# Designing a nanobody against a phosphoglycolate phosphatase

The target is a HAD superfamily phosphoglycolate phosphatase from Goodfellowiella coeruleoviolacea.

Target sequence: MKLVELLADKRAVLFDFDGPVCDVFAGLRASDIAADLVALLRRLDVEMTPVLAAERDPMAVLRFAATAEPAVTRAVEDALCAAELAAVDMARPTRGGVETVLACLAAGKVAAVVSNNSAAAVHRYLDSHDLTGTVWPVVGRPYAEPDRMKPSPEPLERTLAQLPVAAGEAVLIGVCRSRWKTASGGLNWVPVPRTRRHIGQS

Starting nanobody (VHH), numbered sequentially like the target: QVQLQESGGGLVQAGGSLRLSCAVSGISASTLNNYWYRQAPGKQRELVAIITTFGSIGYADSAKGRFTISRDNTKNTVYLQMDNLKPEDTAVYYCNALGPKGDYWGQGTQVTVSS

Co-folded model of the target and the binder:
């Protein structure tokens, strides 16, 4: 079934950001950012284990920071936000990503973003691709509360609460179904197409 | 109050070098991501280089291998070393400092590369 046929009866399309829209860390590697966050934790006198010292996922470092004092969590959150702002300036657009967003908007649908990246970074990317004010809402990572980001259902629930559509009238676009399995409301999910690297092909 | 001031622009022959400086005051430059942008007449402003708060560096394809961004924390200054300059590098160059709490711009410095 083609993407355009699957979306024909949907009023809202909810995009994951990292993957369907762009490769956020293509120009500033996620593993380098994770190492920088680990170095920050070391400077804050957080006890290092070999597992933590070798962490390559910035989100995992932030989740670890949330088990420490709130000031440590905020420091890592602020550093990650700064890194994400830089990363989106060097991100690689996903082939067909912006085109799919534009096709949804041209079809009179809502195009929203639900991301574990900071909202500021998502907005910065959208602004640089002439999508300012057309993609709405943008729901990013809750500040310094990584337990509230995906796979928690809260980001999706907050997004749907802002929309005049039922959950059955919305669809999620992402690269990893497991990030959405705790989502409420019975939303449909559509993977990023792999065979031609085109989105919206009829 | 945060201020960014560029210097080091000017006229240079093709193949030559210039070093741009961005003096940062009112905040430590290392607490922000630091950028160089450029804008040629009639064109959109484009990213040239980034140095992050932690010192990770990125370059636009047009700058790779010829330009080097750096930061001197003791002088609170960000640099762009530009080597092997080409006429297409002619533009106004802007420094920018960006973080979660602020987005600050310099006034720009003209770089002109003659053939």
């Amino acid at each position: 079934m083609k993407l355009v046929e699957l979306l024909a009866d949907k009023r809202a399309v909810l995009f994951d950001f990292d993957g369907p829209v762009c490769d956020v860390f293509a120009g500033l590697r996620a593993s380098d950012i994770a190492a920088d966050l680990v170095a920050l934790l070391r400077r804050l006198d957080v006890e290092m284990t070999p597992v933590l010292a070798a962490e390559r996922d910035p989100m995992a470092v932030l989740r670890f920071a949330a088990t420490a004092e709130p000031a440590v969590t905020r420091a890592v959150e602020d550093a990650l936000c700064a890194a994400e702002l830089a990363a989106v300036d060097m991100a690689r657009p996903t082939r067909g990503g912006v085109e799919t967003v534009l096709a949804c908007l041209a079809a009179g649908k809502v195009a929203a973003v639900v991301s574990n990246n900071s909202a500021a970074a998502v907005h910065r990317y959208l602004d640089s691709h002439d999508l300012t004010g057309t993609v709405w809402p943008v729901v990013g990572r809750p500040y310094a509360e990584p337990d509230r980001m995906k796979p928690s259902p809260e980001p999706l629930e907050r997004t749907l609460a802002q929309l005049p559509v039922a959950a059955g009238e919305a669809v999620l676009i992402g690269v990893c179904r497991s990030r959405w399995k705790t989502a409420s409301g019975g939303l449909n999910w559509v993977p990023v197409p792999r065979t031609r690297r085109h989105i919206g092909q009829s | 109050q945060v201020q960014l001031q560029e210097s080091g622009g000017g006229l240079v022959q093709a193949g030559g070098s210039l070093r741009l400086s961005c003096a940062v005051s009112g905040i430590s430059a290392s607490t922000l991501n630091n950028y160089w942008y450029r804008q040629a007449p009639g064109k959109q402003r484009e990213l040239v280089a980034i140095i992050t708060t932690f010192g990770s560096i990125g370059y636009a394809d047009s700058a790779k291998g010829r330009f080097t961004i750096s930061r001197d924390n003791t002088k609170n200054t960000v640099y762009l070393q530009m080597d092997n300059l080409k006429p297409e590098d002619t533009a106004v160059y802007y420094c920018n400092a960006l973080g979660p709490k602020g987005d600050y711009w310099g006034q720009g410095t003209q770089v002109t590369v003659s053939s």

All structures and binding effects here are computed predictions, not experimental measurements.

## Step 1

Problem: How does substituting N to H at position 33, in the binder's CDR1, alter the predicted interaction with the target?

Solution: The interaction is diminished. N33 hydrogen bonds to the backbone of target A82, whereas the histidine variant cannot be placed reliably. A bulkier ring may fit poorly so close to a helix backbone. The starting sequence remains the working design.

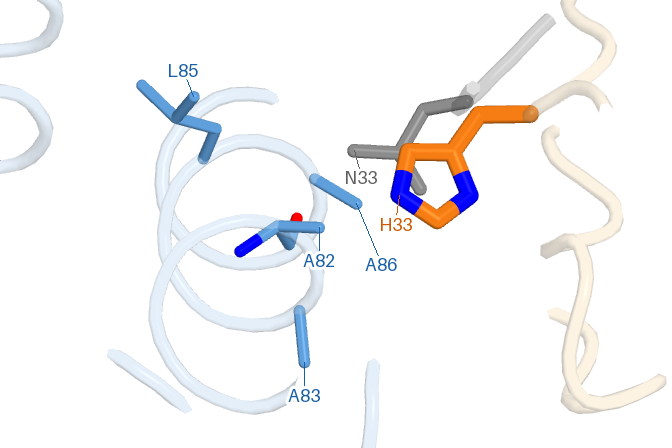
N to H at position 33 near target A82, A83, L85 and A86, with the old side chain gray, the new one orange and target residues blue. Dashes in these pictures mark polar contacts in a single prediction; some don't hold up in repeat predictions, and the text doesn't count them.

## Step 2

Problem: True or false: G to V at position 99, in CDR3, weakens predicted binding.

Solution: True, it becomes weaker. G99 only grazes target L85, and with valine the binding mode is uncertain. So faint a contact explains little, though a branched, nonpolar side chain may suit this loop poorly. G99 stays.

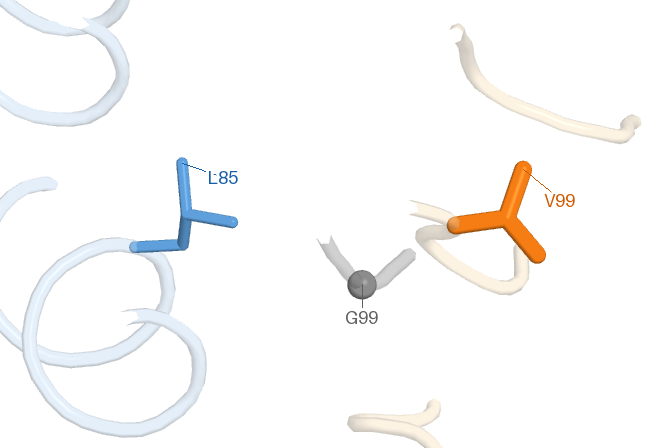
G to V at position 99, overlaid on the earlier pose, near target L85.

## Step 3

Problem: Is predicted binding gained or reduced with L to D at position 98, in CDR3?

Solution: Reduced. L98 rests against target L85 and R124, and the aspartate variant finds no dependable placement. Aspartate could in principle pair with R124, but a charge beside the greasy L85 probably costs more than it returns. L98 stays.

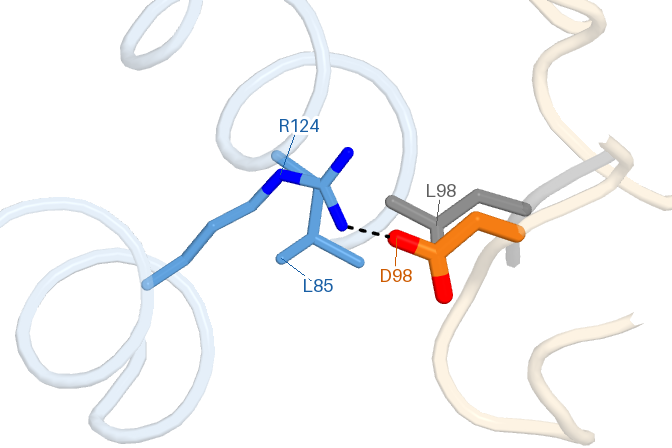
L to D at position 98, near target L85 and R124.

## Step 4

Problem: Is combining I to H at position 50, in CDR2, with L to H at position 98 a predicted upgrade?

Solution: No, a downgrade. I50 lies against target A86 and M90, and L98 against target L85 and R124. The variant's position is uncertain. Polar rings plausibly serve these largely nonpolar contacts less well, but neither substitution can be blamed alone. Both are dropped.

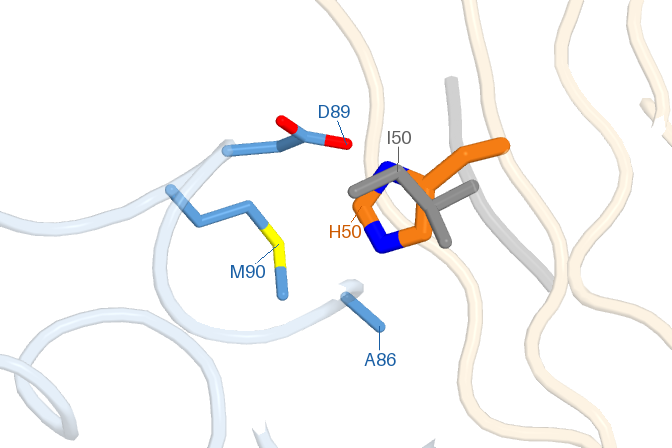
I to H at position 50, near target A86, D89 and M90.

## Step 5

Problem: How does P to I at position 100, in CDR3, alter the predicted interaction?

Solution: It is diminished. P100 sits against target A82, and the isoleucine variant has no well-defined binding mode. Both residues are nonpolar, so proline's compact ring or its restraint on the loop may be what matters. P100 stays.

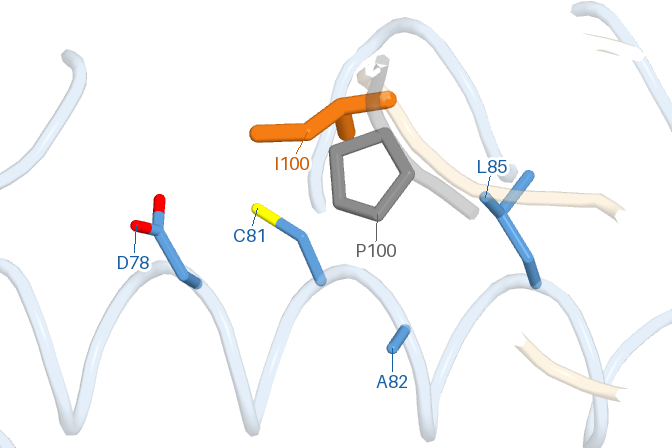
P to I at position 100, near target D78, C81, A82 and L85.

## Step 6

Problem: True or false: Y to R at position 35, in CDR1, makes the nanobody a weaker binder in the prediction.

Solution: True. Y35 both hydrogen bonds to target D89 and leans against it. Arginine might seem a natural partner for aspartate, yet the variant cannot be placed reliably. Tyrosine's rigid ring and well-positioned hydroxyl seem to count for more than opposite charge. Y35 stays.

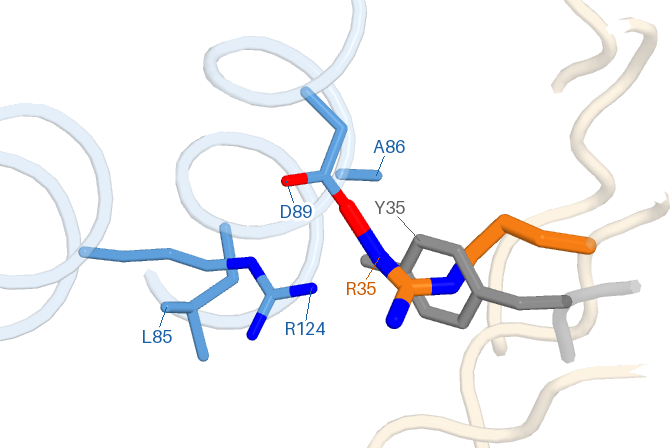
Y to R at position 35, near target L85, A86, D89 and R124.

## Step 7

Problem: Is predicted binding gained or reduced with F to W at position 54 and S to Y at position 56, both in CDR2?

Solution: Reduced. F54 nestles against target D36, L40 and A79, while S56 hydrogen bonds to target D36. With both enlarged, no trustworthy arrangement emerges. Crowding is a plausible cause, though either substitution could be responsible. Neither is kept.

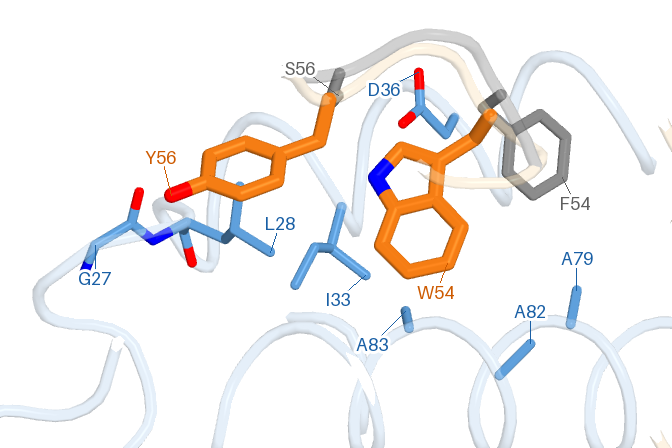
F to W at position 54 and S to Y at position 56, overlaid on the earlier pose, near target L28, D36, A79 and A82.

## Step 8

Problem: Is F to Y at position 54, together with P to Q at position 100, a predicted upgrade?

Solution: No, a downgrade, with an uncertain binding mode. Tyrosine adds a hydroxyl where F54 meets the nonpolar L40 and A79 of the target, and glutamine replaces the proline that rests on target A82. Either gain in polarity could be costly. The working design is unchanged.

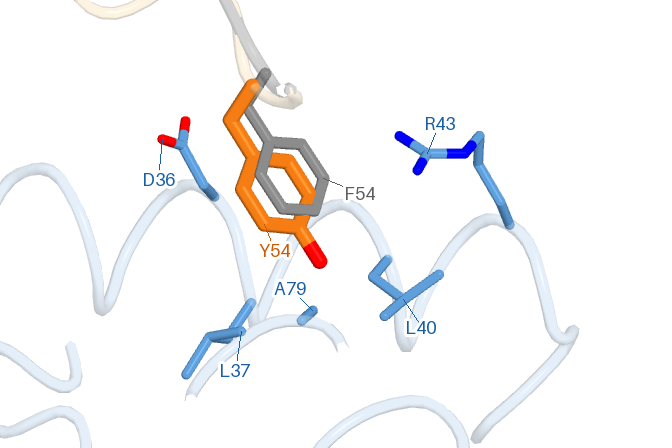
F to Y at position 54, overlaid on the earlier pose, near target D36, L37, L40, R43 and A79.

## Step 9

Problem: How does K to R at position 101, in CDR3, alter the predicted interaction?

Solution: It is enhanced. K101 has no lasting contact, whereas R101 forms a salt bridge with target D78 and a hydrogen bond to target Y143. The charge is the same, so arginine's reach and broad hydrogen-bonding head probably make the difference. The gain comes even though binder L47 loses contact with target D89 and binder S56 loses its bond to target D36. R101 joins the working design.

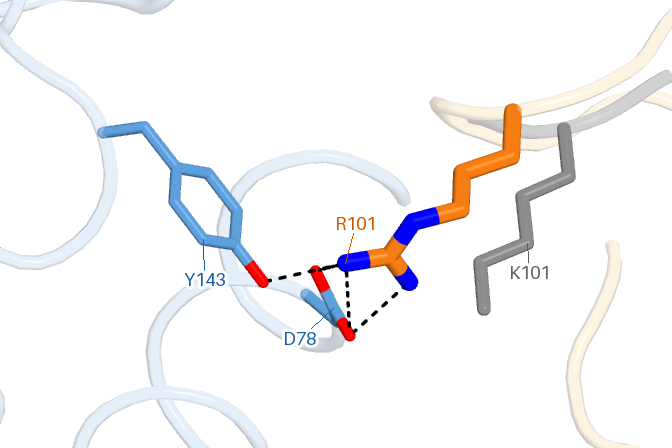
K to R at position 101, near target D78 and Y143.

## Step 10

Problem: True or false: Y to W at position 35, with P to T at position 100, weakens predicted binding.

Solution: True, it becomes much weaker, and the variant's placement is unresolved. Tryptophan lacks the hydroxyl that Y35 offers target D89, and threonine removes the ring that now sits against target C81 and A82. Their separate costs are unknown, and both are discarded.

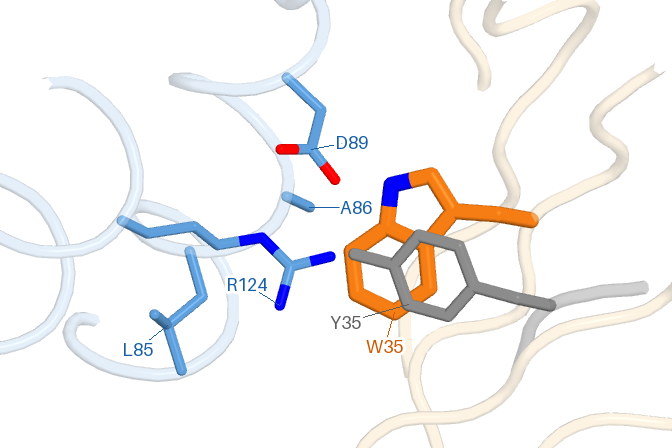
Y to W at position 35, near target L85, A86, D89 and R124.

## Step 11

Problem: Is predicted binding gained or reduced with Y to D at position 35 and I to R at position 50?

Solution: Greatly reduced. Y35 bonds to target D89 and I50 rests on target A86, but the variant has no reliable binding mode. Aspartate would be expected to repel D89, and arginine brings a long, charged chain to a nonpolar spot. Either or both could explain the drop, and neither is kept.

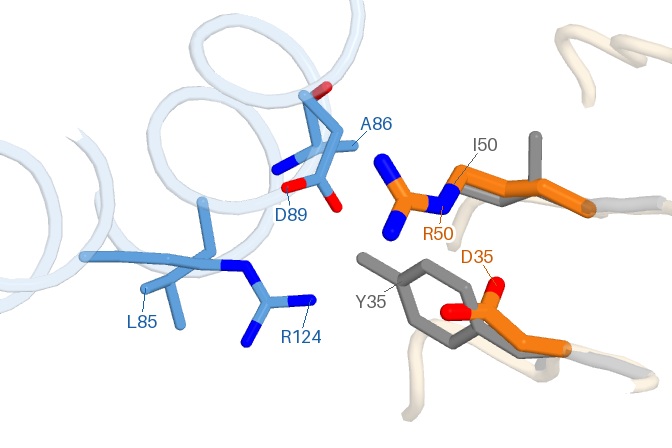
Y to D at position 35 and I to R at position 50, overlaid on the earlier pose, near target L85, A86, D89 and R124.

## Step 12

Problem: Is F to L at position 54 a predicted upgrade?

Solution: Yes, a large one. In the working design F54 contacts target D36 and A79, and L54 reaches target L40 as well. Binder L47 now settles against target D89 and M90, and binder S56 gains a backbone hydrogen bond with target D36. Meanwhile, binder P100 leaves target C81 and A82, and binder R101 loses its salt bridge. A smaller, more flexible nonpolar side chain appears to seat better between the target's helices, consistent with steps 7 and 8. L54 is carried forward.

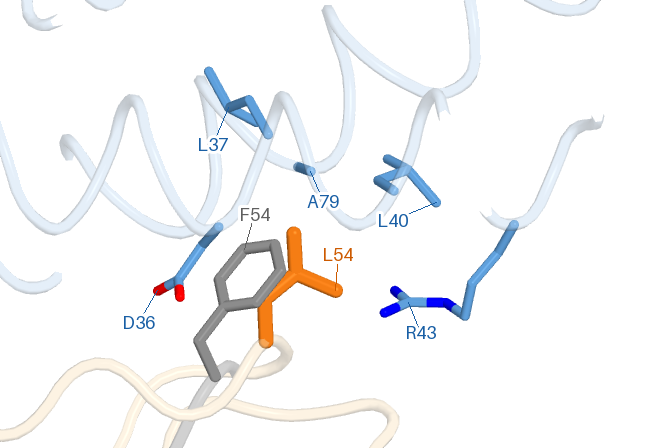
F to L at position 54, near target D36, L37, L40, R43 and A79.

## Step 13

Problem: How do L to Y at position 32, in CDR1, and G to N at position 99 together alter the predicted interaction?

Solution: It is enhanced. Neither residue at position 32 holds a steady contact, and N99 merely brushes target L85, where G99 now has no stable partner. The changes lie mostly elsewhere: binder L98 gains contact with target L85, and binder P100 with target C81 and L85, while binder S56 loses its backbone bond. The pair may reshape the loops, but credit cannot be divided. Despite step 2, position 99 evidently need not be glycine. Both substitutions enter the working design.

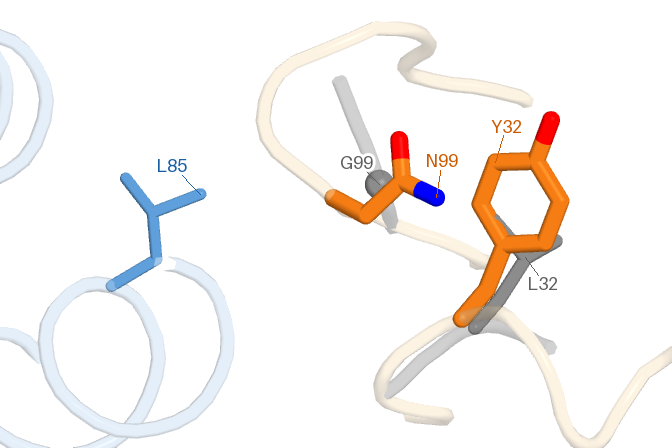
L to Y at position 32 and G to N at position 99, shown with target L85.

## Step 14

Problem: True or false: I to Y at position 50 weakens predicted binding.

Solution: True, it becomes much weaker. I50 fits against target A86 and M90, and with tyrosine the complex cannot be modelled with confidence. The site seems to suit a modest aliphatic side chain better than a large or polar one, in keeping with steps 4 and 11. I50 stays.

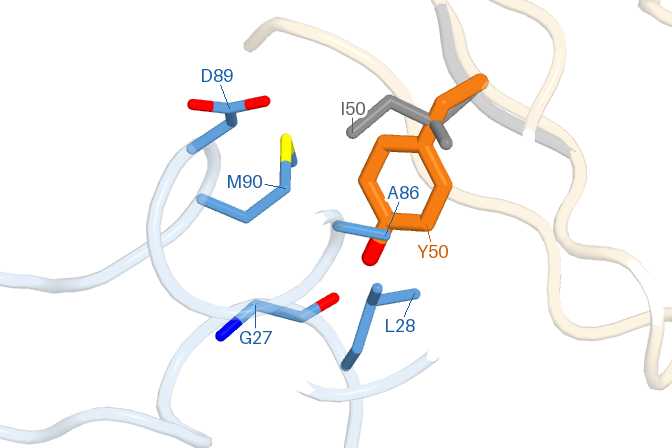
I to Y at position 50, overlaid on the earlier pose, near target L28, A86, D89 and M90.

## Step 15

Problem: Is predicted binding gained or reduced with L to P at position 98?

Solution: Neither; it is about the same. L98 presses on target L85 and R124, while P98 only skims R124. Binder P100 loses target C81 and L85, but binder S56 regains its backbone bond with target D36, which may compensate. Given step 3, avoiding charge here may matter more than leucine's exact fit. L98 stays.

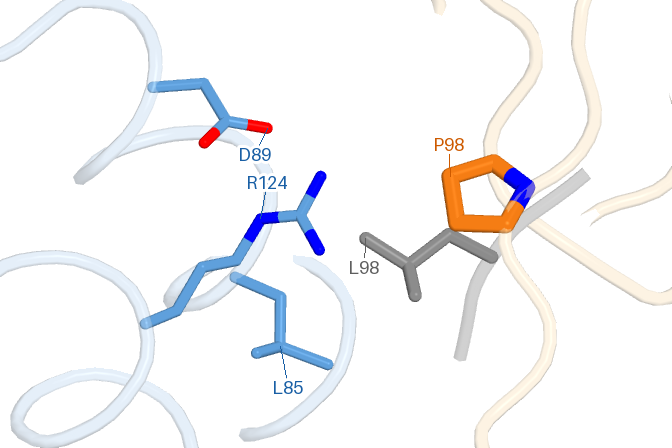
L to P at position 98, near target L85, D89 and R124.

## Step 16

Problem: Is I to L at position 57 with G to T at position 58, both in CDR2, a predicted upgrade?

Solution: No, a downgrade. I57 lightly touches target L28, and L57 has no steady contact. G58 grazes target G27, L28 and M90, while T58 hydrogen bonds to the backbone of target G27. These contacts do not explain the decline, but they show that a new hydrogen bond is no guarantee of improvement. Both substitutions are dropped.

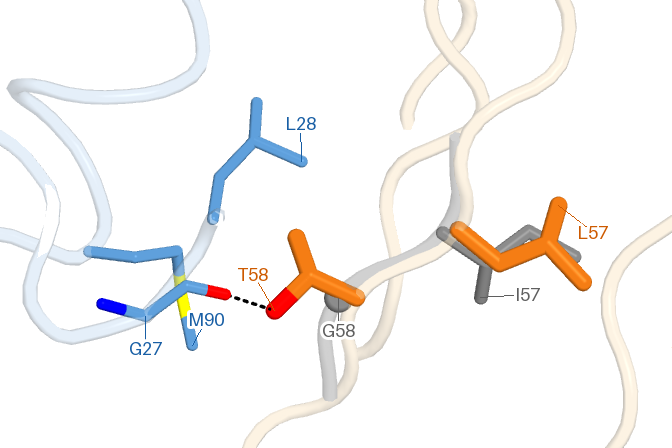
I to L at position 57 and G to T at position 58, near target G27, L28 and M90.

## Step 17

Problem: How does T to Y at position 52, in CDR2, alter the predicted interaction?

Solution: It leaves it essentially unaltered. T52 just brushes target L28, D36 and A86. Y52 spreads across target L28, D36, A82 and A83 and hydrogen bonds to D36, and binder T53 gains contact with target A82. However, binder P100 loses target C81 and L85, so gains in CDR2 may be offset in CDR3. T52 stays.

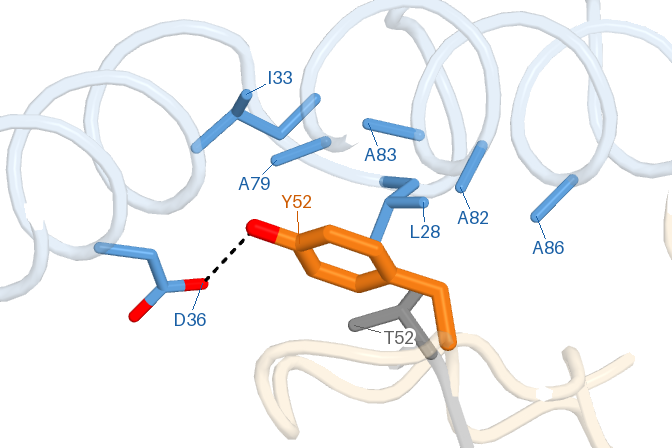
T to Y at position 52, near target L28, D36, A82, A83 and A86.

## The resulting design

The best design is the one from step 13, carrying L to Y at position 32, F to L at position 54, G to N at position 99 and K to R at position 101. It is predicted to bind far better than the starting nanobody, with a confidently modelled interface.

Final sequence: QVQLQESGGGLVQAGGSLRLSCAVSGISASTYNNYWYRQAPGKQRELVAIITTLGSIGYADSAKGRFTISRDNTKNTVYLQMDNLKPEDTAVYYCNALNPRGDYWGQGTQVTVSS

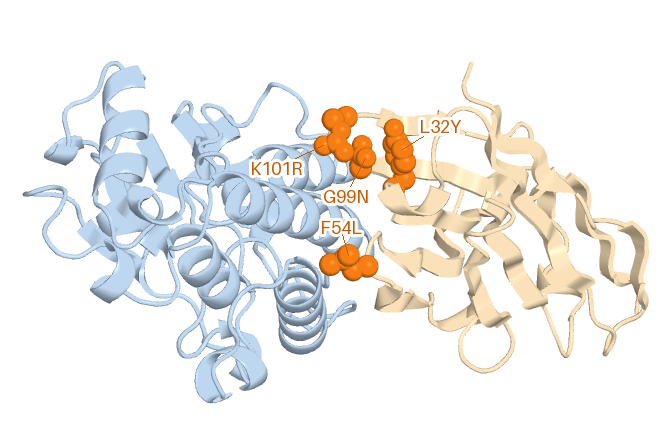
The final complex, with the target pale blue, the binder pale orange and side chains that differ from the start as orange spheres.

## What this target wants from a binder

The predictions favor compact nonpolar side chains against the target's helices. Binder L54 meets target D36, L40 and A79, binder I50 meets target A86 and M90, and binder P100 meets target C81, A82 and L85. Binder L98 covers target L85 and R124, although proline does about as well there, and framework L47 rests on target D89 and M90.

They also favor keeping the uncharged hydrogen-bonding residues: binder N33 for the backbone of target A82, binder Y35 for target D89, framework Y37 for target R124 and binder S56 for target D36. Arginine is preferred over lysine at binder position 101, though its salt bridge does not persist in the final design. Binder Y32 and N99 are supported only as a pair.

The predictions argue against aromatic rings at binder positions 50 and 54, charges at 35 and 98, histidine at 33, valine at 99 and replacing the proline at 100. An added contact is favored only when the interface as a whole improves.